Side-chain replacements in a minibinder against a ComF family protein

The surface covered by the binder, on a ComF family protein from Atopococcus tabaci, was a patch of leucines and aromatic residues on neighboring helices, bordered by loops and charged side chains. The 63-residue minibinder met it with its first helix and second strand.

Target sequence: MKWKKQYPHKDFSHTALYVYEGLFREWLQAYKFKGDYRLASFFRSDLRQAIRSLKPIDIIIPIPVSEASLRKRGFNQVEGLLEAASIPFLPVLEHIGRGKKQSEKKRAERLNSPQPFQIKEAFKEKIKNKRVLIVDDVYTTGRTIFHAREVLEKEKTAQIQTLTLAR

Starting binder sequence: GKLSIDVDDLGLDLSKQDAKMLPLLIEFLADEAEEKNEDASMEFEVTDKNGNKHDVTISYSIQ

All structures and binding effects described here were computed, and none was measured. Each candidate was made from the running best, initially the starting binder, and compared with it.

The first candidate carried M21Y+D31Y on the binder's helix. Met21 lay against target Leu23, Phe24, Trp27 and Phe43, while Asp31 grazed target Arg38. The predicted effect was strongly negative. No reliable bound arrangement emerged, perhaps because a rigid tyrosine crowded the methionine's site, although either replacement could have been responsible.

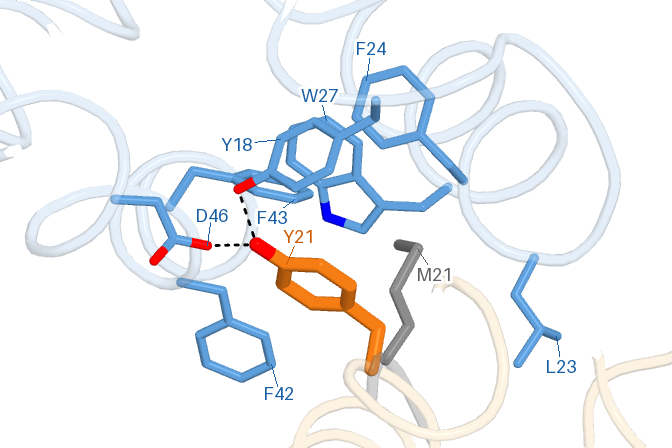
M21Y near target Leu23, Phe24, Trp27 and Phe43, with the old side chain gray, the new one orange and target residues blue. Dashes in these pictures mark polar contacts in a single prediction; the text goes by what most predictions agree on, which may be fewer bonds.

F44L+E45S altered the strand, where Phe44 rested on target Leu23 and Glu26, and Glu45 brushed the same glutamate. This candidate was predicted to bind more tightly and became the running best. Leu44 kept both partners, and the backbone of Ser45 hydrogen-bonded to target Glu26. Binder Gln17 gained a hydrogen bond to the target Glu21 backbone, and binder Asp18 reached target Gly22. Less bulk and less like-charge repulsion may both have helped.

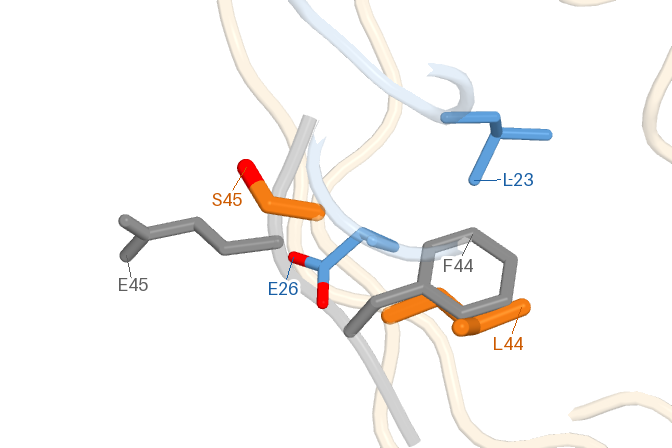
F44L+E45S beside target Leu23 and Glu26.

In D18A+E32I, the binder gave up two helical acids. Asp18 had hydrogen-bonded to the target Leu23 backbone, and Glu32 had formed a salt bridge with target Lys34, close to the like-charged target Asp36. The pair was computed to be highly unfavorable, and the binder's placement became uncertain. Neither new side chain could supply those polar interactions, a plausible cause.

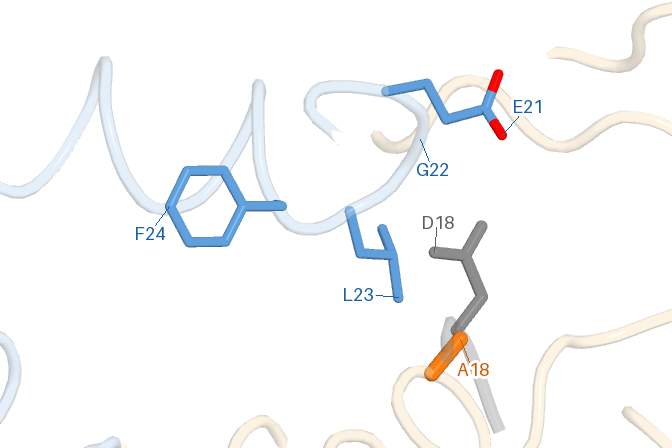
D18A near target Gly22 and Leu23, with the variant laid onto the earlier pose.

Q17M replaced a helical glutamine that lay against target Tyr18 and Val19 and hydrogen-bonded to the backbone of target Val19 and Glu21. It was predicted to weaken binding greatly, leaving no dependable model of the complex. Methionine is similar in size but lacks the amide, which suggested that this loop needed a hydrogen-bonding partner.

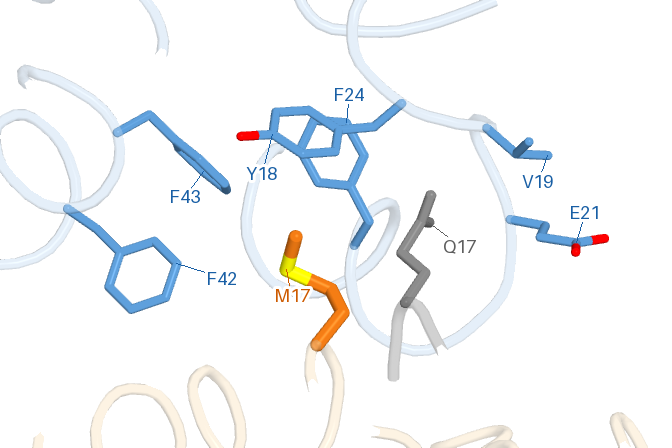
Q17M beside target Tyr18, Val19 and Glu21.

M21Q+L25R concerned the middle of the helix, where Met21 sat among the target's aromatics and Leu25 touched target Leu23 and Phe42. The predicted effect was severely negative. The binder found no convincing position, probably because burying polar or charged groups against a nonpolar patch is costly.

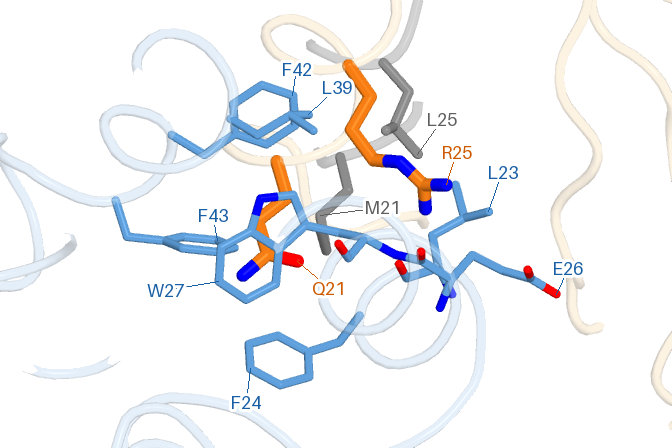
M21Q+L25R near target Leu23, Trp27, Phe42 and Phe43, with the variant laid onto the earlier pose.

Q17R+E32Q exchanged the binder's loop-binding glutamine and the glutamate paired with target Lys34. The candidate was predicted to bind more weakly. Arg17 only skimmed target Tyr18, Phe24 and Phe42, and Gln32 lay against target Phe33. Binder Asp18 lost its hydrogen bond, and binder Lys20 its salt bridge to target Asp46. Added nonpolar contacts along the helix apparently did not compensate.

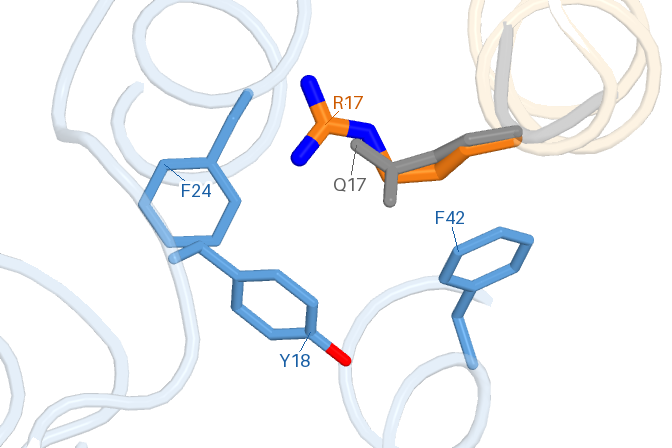
Q17R near target Tyr18, Phe24 and Phe42, with the old binder laid onto the new pose.

E35M+L44S+S45A involved helical Glu35, which formed a salt bridge with target Arg38, and the strand residues adjoining target Leu23 and Glu26. The combination was predicted to be deleterious. Met35 hardly reached the arginine, Ser44 left target Leu23 and hydrogen-bonded to the target Gly22 backbone, and Ala45 bonded backbone to backbone with target Leu23. Despite new salt bridges elsewhere, binder Gln17 and Asp18 each lost a hydrogen bond, suggesting a less suitable seating.

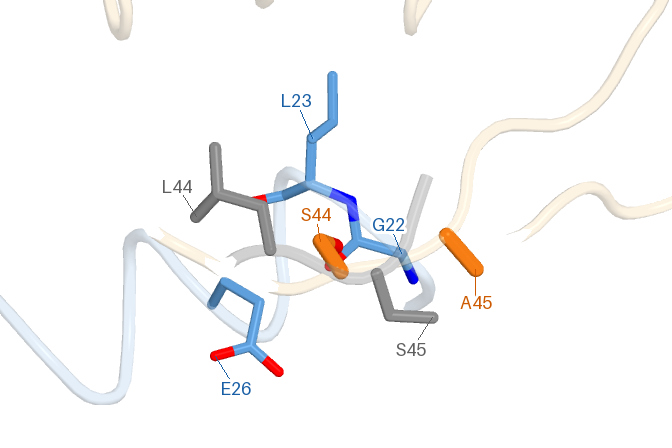
L44S+S45A beside target Gly22, Leu23 and Glu26.

L24D changed a helical leucine that leaned on target Phe42. The replacement was computed to be very unfavorable. Asp24 still touched the ring, but binder Gln17 lost its bond to target Glu21, and binder Phe28 parted from target Lys34. A carboxylate probably made a poor cover for the aromatic surface.

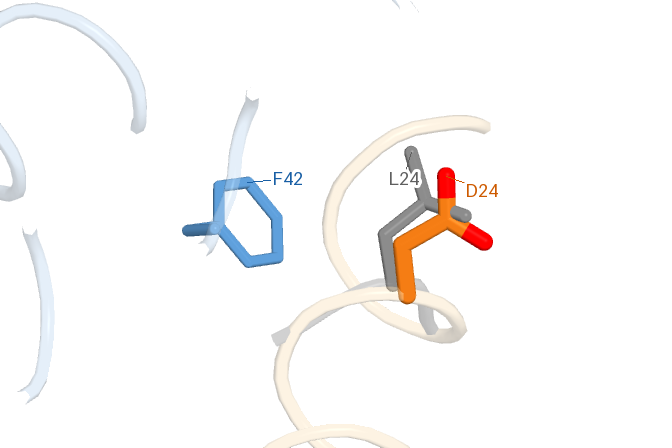
L24D beside target Phe42, with the old binder laid onto the new pose.

V46A shortened a strand residue in contact with target Leu23. It was predicted to strengthen binding and was carried forward. Ala46 retained the contact, and binder Met21 reached target Phe42, although binder Gln17 lost its bond to target Glu21. The smaller side chain may have let the binder settle closer, but the contacts gave no clear explanation.

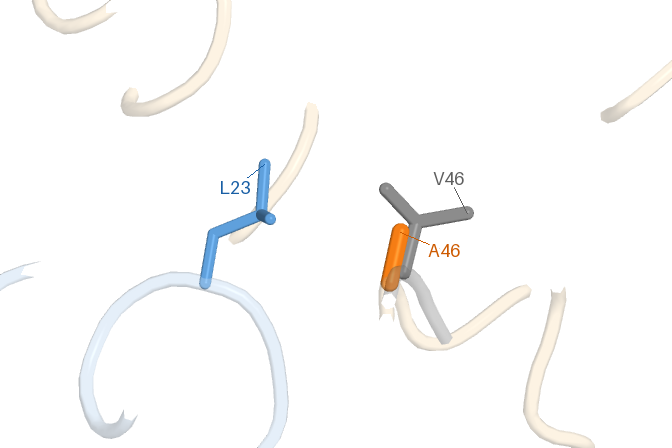
V46A beside target Leu23.

L24Q placed an uncharged amide at the binder position facing target Phe42. This candidate was predicted to bind much more weakly. Gln24 kept that contact, but binder Phe28 separated from target Lys34 and Asp36, and binder Glu32 lost its salt bridge. Together with L24D, this suggested that polarity was the difficulty, even without charge.

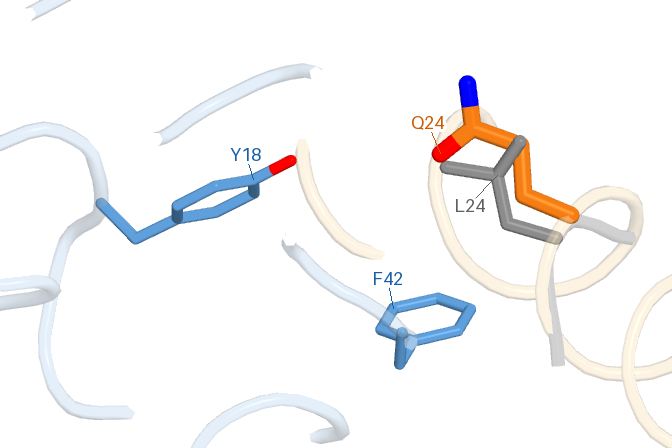
L24Q near target Tyr18 and Phe42, with the old binder laid onto the new pose.

D18E lengthened the binder aspartate that touched target Gly22 and bonded to the target Leu23 backbone. The predicted effect was strongly negative, with no trustworthy pose. Since the charge was unchanged, the aspartate's short reach probably mattered.

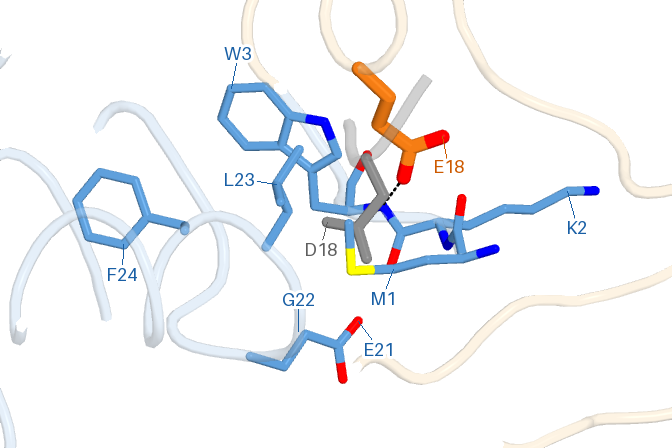
D18E near target Glu21, Gly22, Leu23 and Phe24.

L22T+D31E affected helical Leu22, which covered target Leu23, and Asp31, at the fringe of target Arg38. The pair was predicted to be highly deleterious, and the complex could not be modelled with confidence. Threonine offers less nonpolar surface and suits helices less well, but its effect was not isolated.

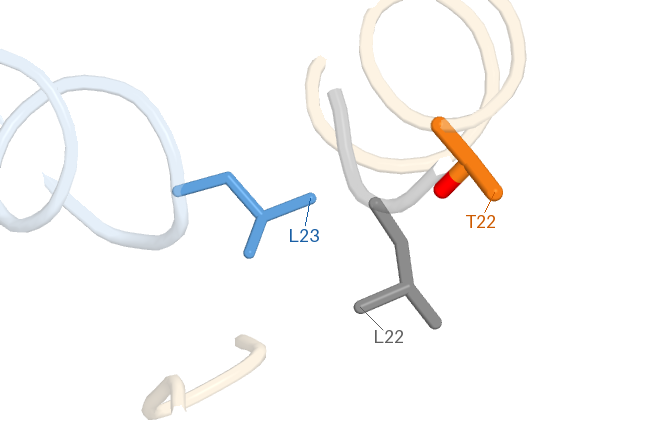
L22T beside target Leu23.

M21L+F28W+S45I spanned helix and strand. Met21 contacted target Leu23, Trp27, Phe42 and Phe43, Phe28 lay among target Lys34, Asp36, Arg38, Leu39 and Phe42, and the Ser45 backbone bonded to target Glu26. The predicted effect was positive, making this the running best. Leu21 touched target Leu23, Phe24 and Phe43, Ile45 preserved the backbone bond, and Trp28 kept its neighbors while hydrogen-bonding to target Asp36. Binder Gln17 regained its bond to target Glu21, and binder Glu32 paired with target Arg38. An indole, with its broad face and hydrogen-bond donor, plausibly suited this mixed site, though no replacement could be credited alone.

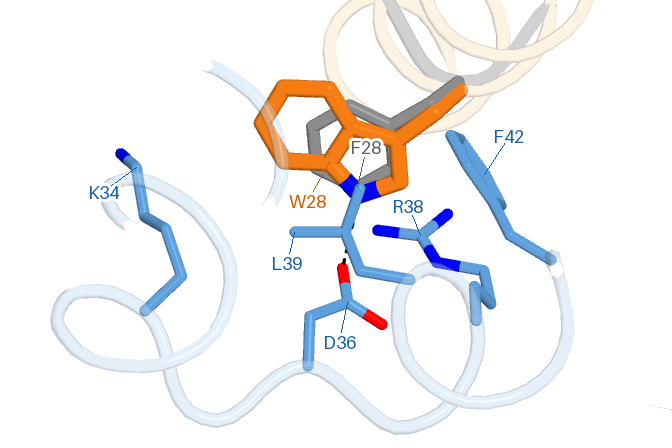
F28W among target Lys34, Asp36, Arg38, Leu39 and Phe42.

L21Y+L22Y+E35R replaced two binder leucines adjoining target Leu23 and the glutamate paired with target Arg38. It was predicted to weaken binding sharply, and no credible pose remained. Crowding by the rings, repulsion between arginines, or both could have been the cause.

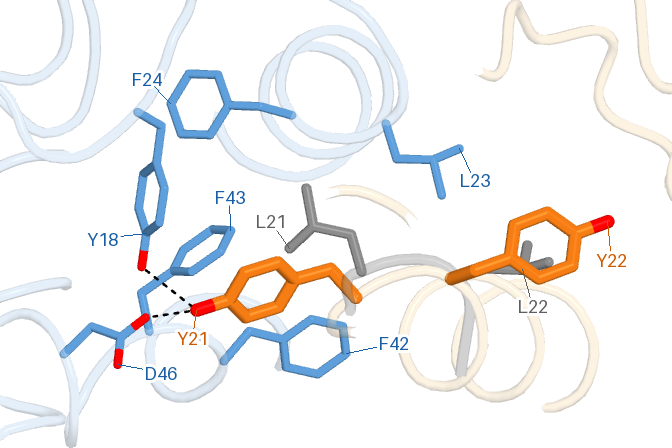
L21Y+L22Y near target Leu23, Phe24, Phe42 and Phe43.

D18H put an imidazole in place of the binder carboxylate that bonded to the target Leu23 backbone. It was computed to be very unfavorable, with the binding mode unresolved. Like alanine and glutamate, histidine presumably could not reproduce the aspartate's geometry.

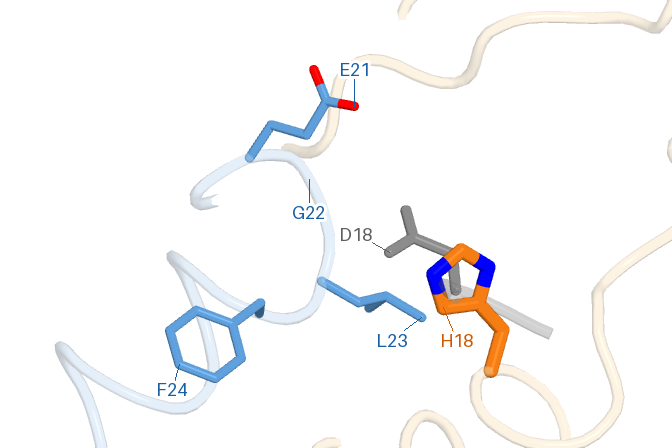
D18H beside target Gly22 and Leu23.

L44F restored the original strand residue where leucine touched target Leu23 and Glu26. The candidate was predicted to bind far more weakly. Phe44 kept both partners, but binder Ile45 lost its backbone bond, binder Ala46 left target Leu23, and binder Asp18 left target Gly22. The ring probably propped the strand away, supporting a role for leucine in the earlier F44L+E45S result.

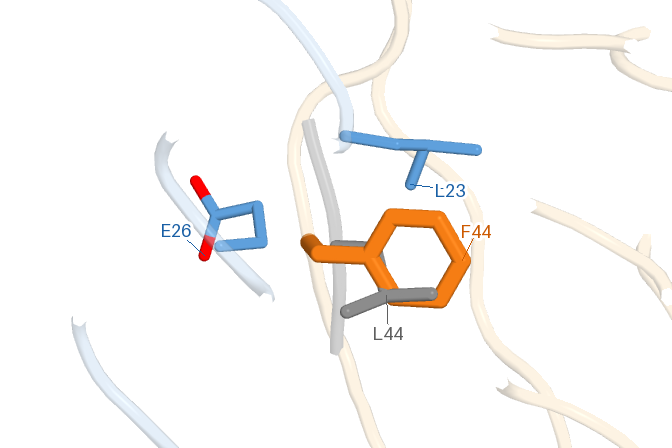
L44F beside target Leu23 and Glu26.

D18S+L21M+L25T changed the binder's hydrogen-bonding aspartate and two helical leucines, with Leu21 touching target Leu23, Phe24 and Phe43, and Leu25 touching target Leu23, Trp27 and Phe42. The predicted effect was severely negative, and the pose was unreliable. Methionine had been accommodated at position 21 before, so the other replacements were likelier causes.

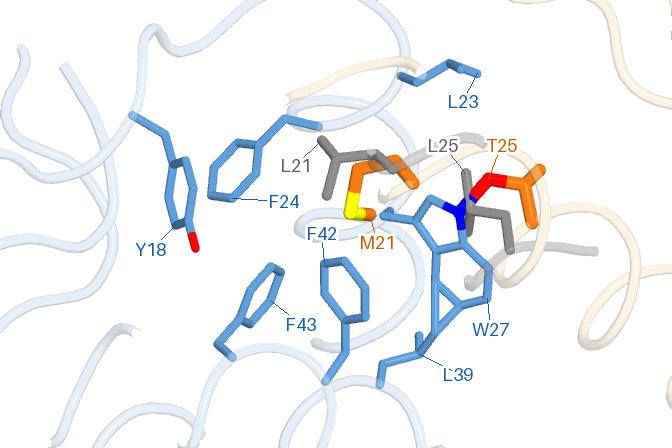
L21M+L25T near target Leu23, Phe24, Trp27, Phe42 and Phe43.

The best design overall therefore carried M21L+F28W+F44L+E45I+V46A. It had a confidently modelled interface and was predicted to bind far more tightly than the starting binder.

Final binder sequence: GKLSIDVDDLGLDLSKQDAKLLPLLIEWLADEAEEKNEDASMELIATDKNGNKHDVTISYSIQ

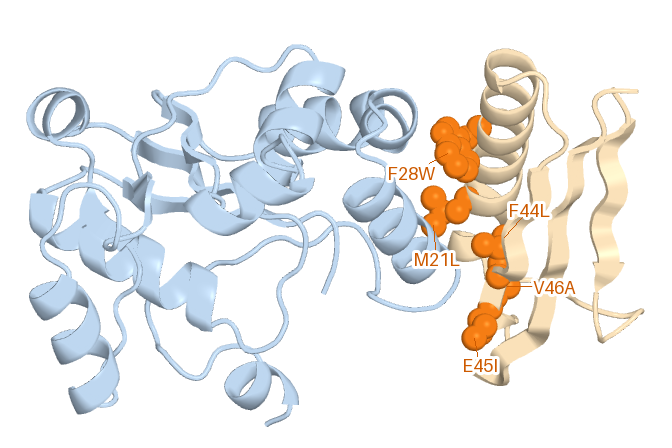
The final complex, with the target pale blue, the binder pale orange and side chains differing from the start as orange spheres.

For this target, the predictions favored leucines at binder positions 21, 22, 24 and 25, covering target Leu23 and the nearby aromatics, with tryptophan at 28 beside target Asp36. They favored binder Gln17 and Asp18 as hydrogen-bonding partners for the target backbone from Val19 to Leu23. On the strand, they preferred leucine at 44 and alanine at 46, with the backbone of 45 bonded to target Glu26. Binder Lys20, Glu32 and Glu35 supplied salt bridges to target Asp46 and Arg38, although their individual worth was untested. The predictions argued against the replacements tried at 17 and 18, polar residues at 24 and phenylalanine at 44. Less conclusively, because they appeared only in combinations, tyrosine at 21 or 22 and polar residues at 21, 22 or 25 were also disfavored.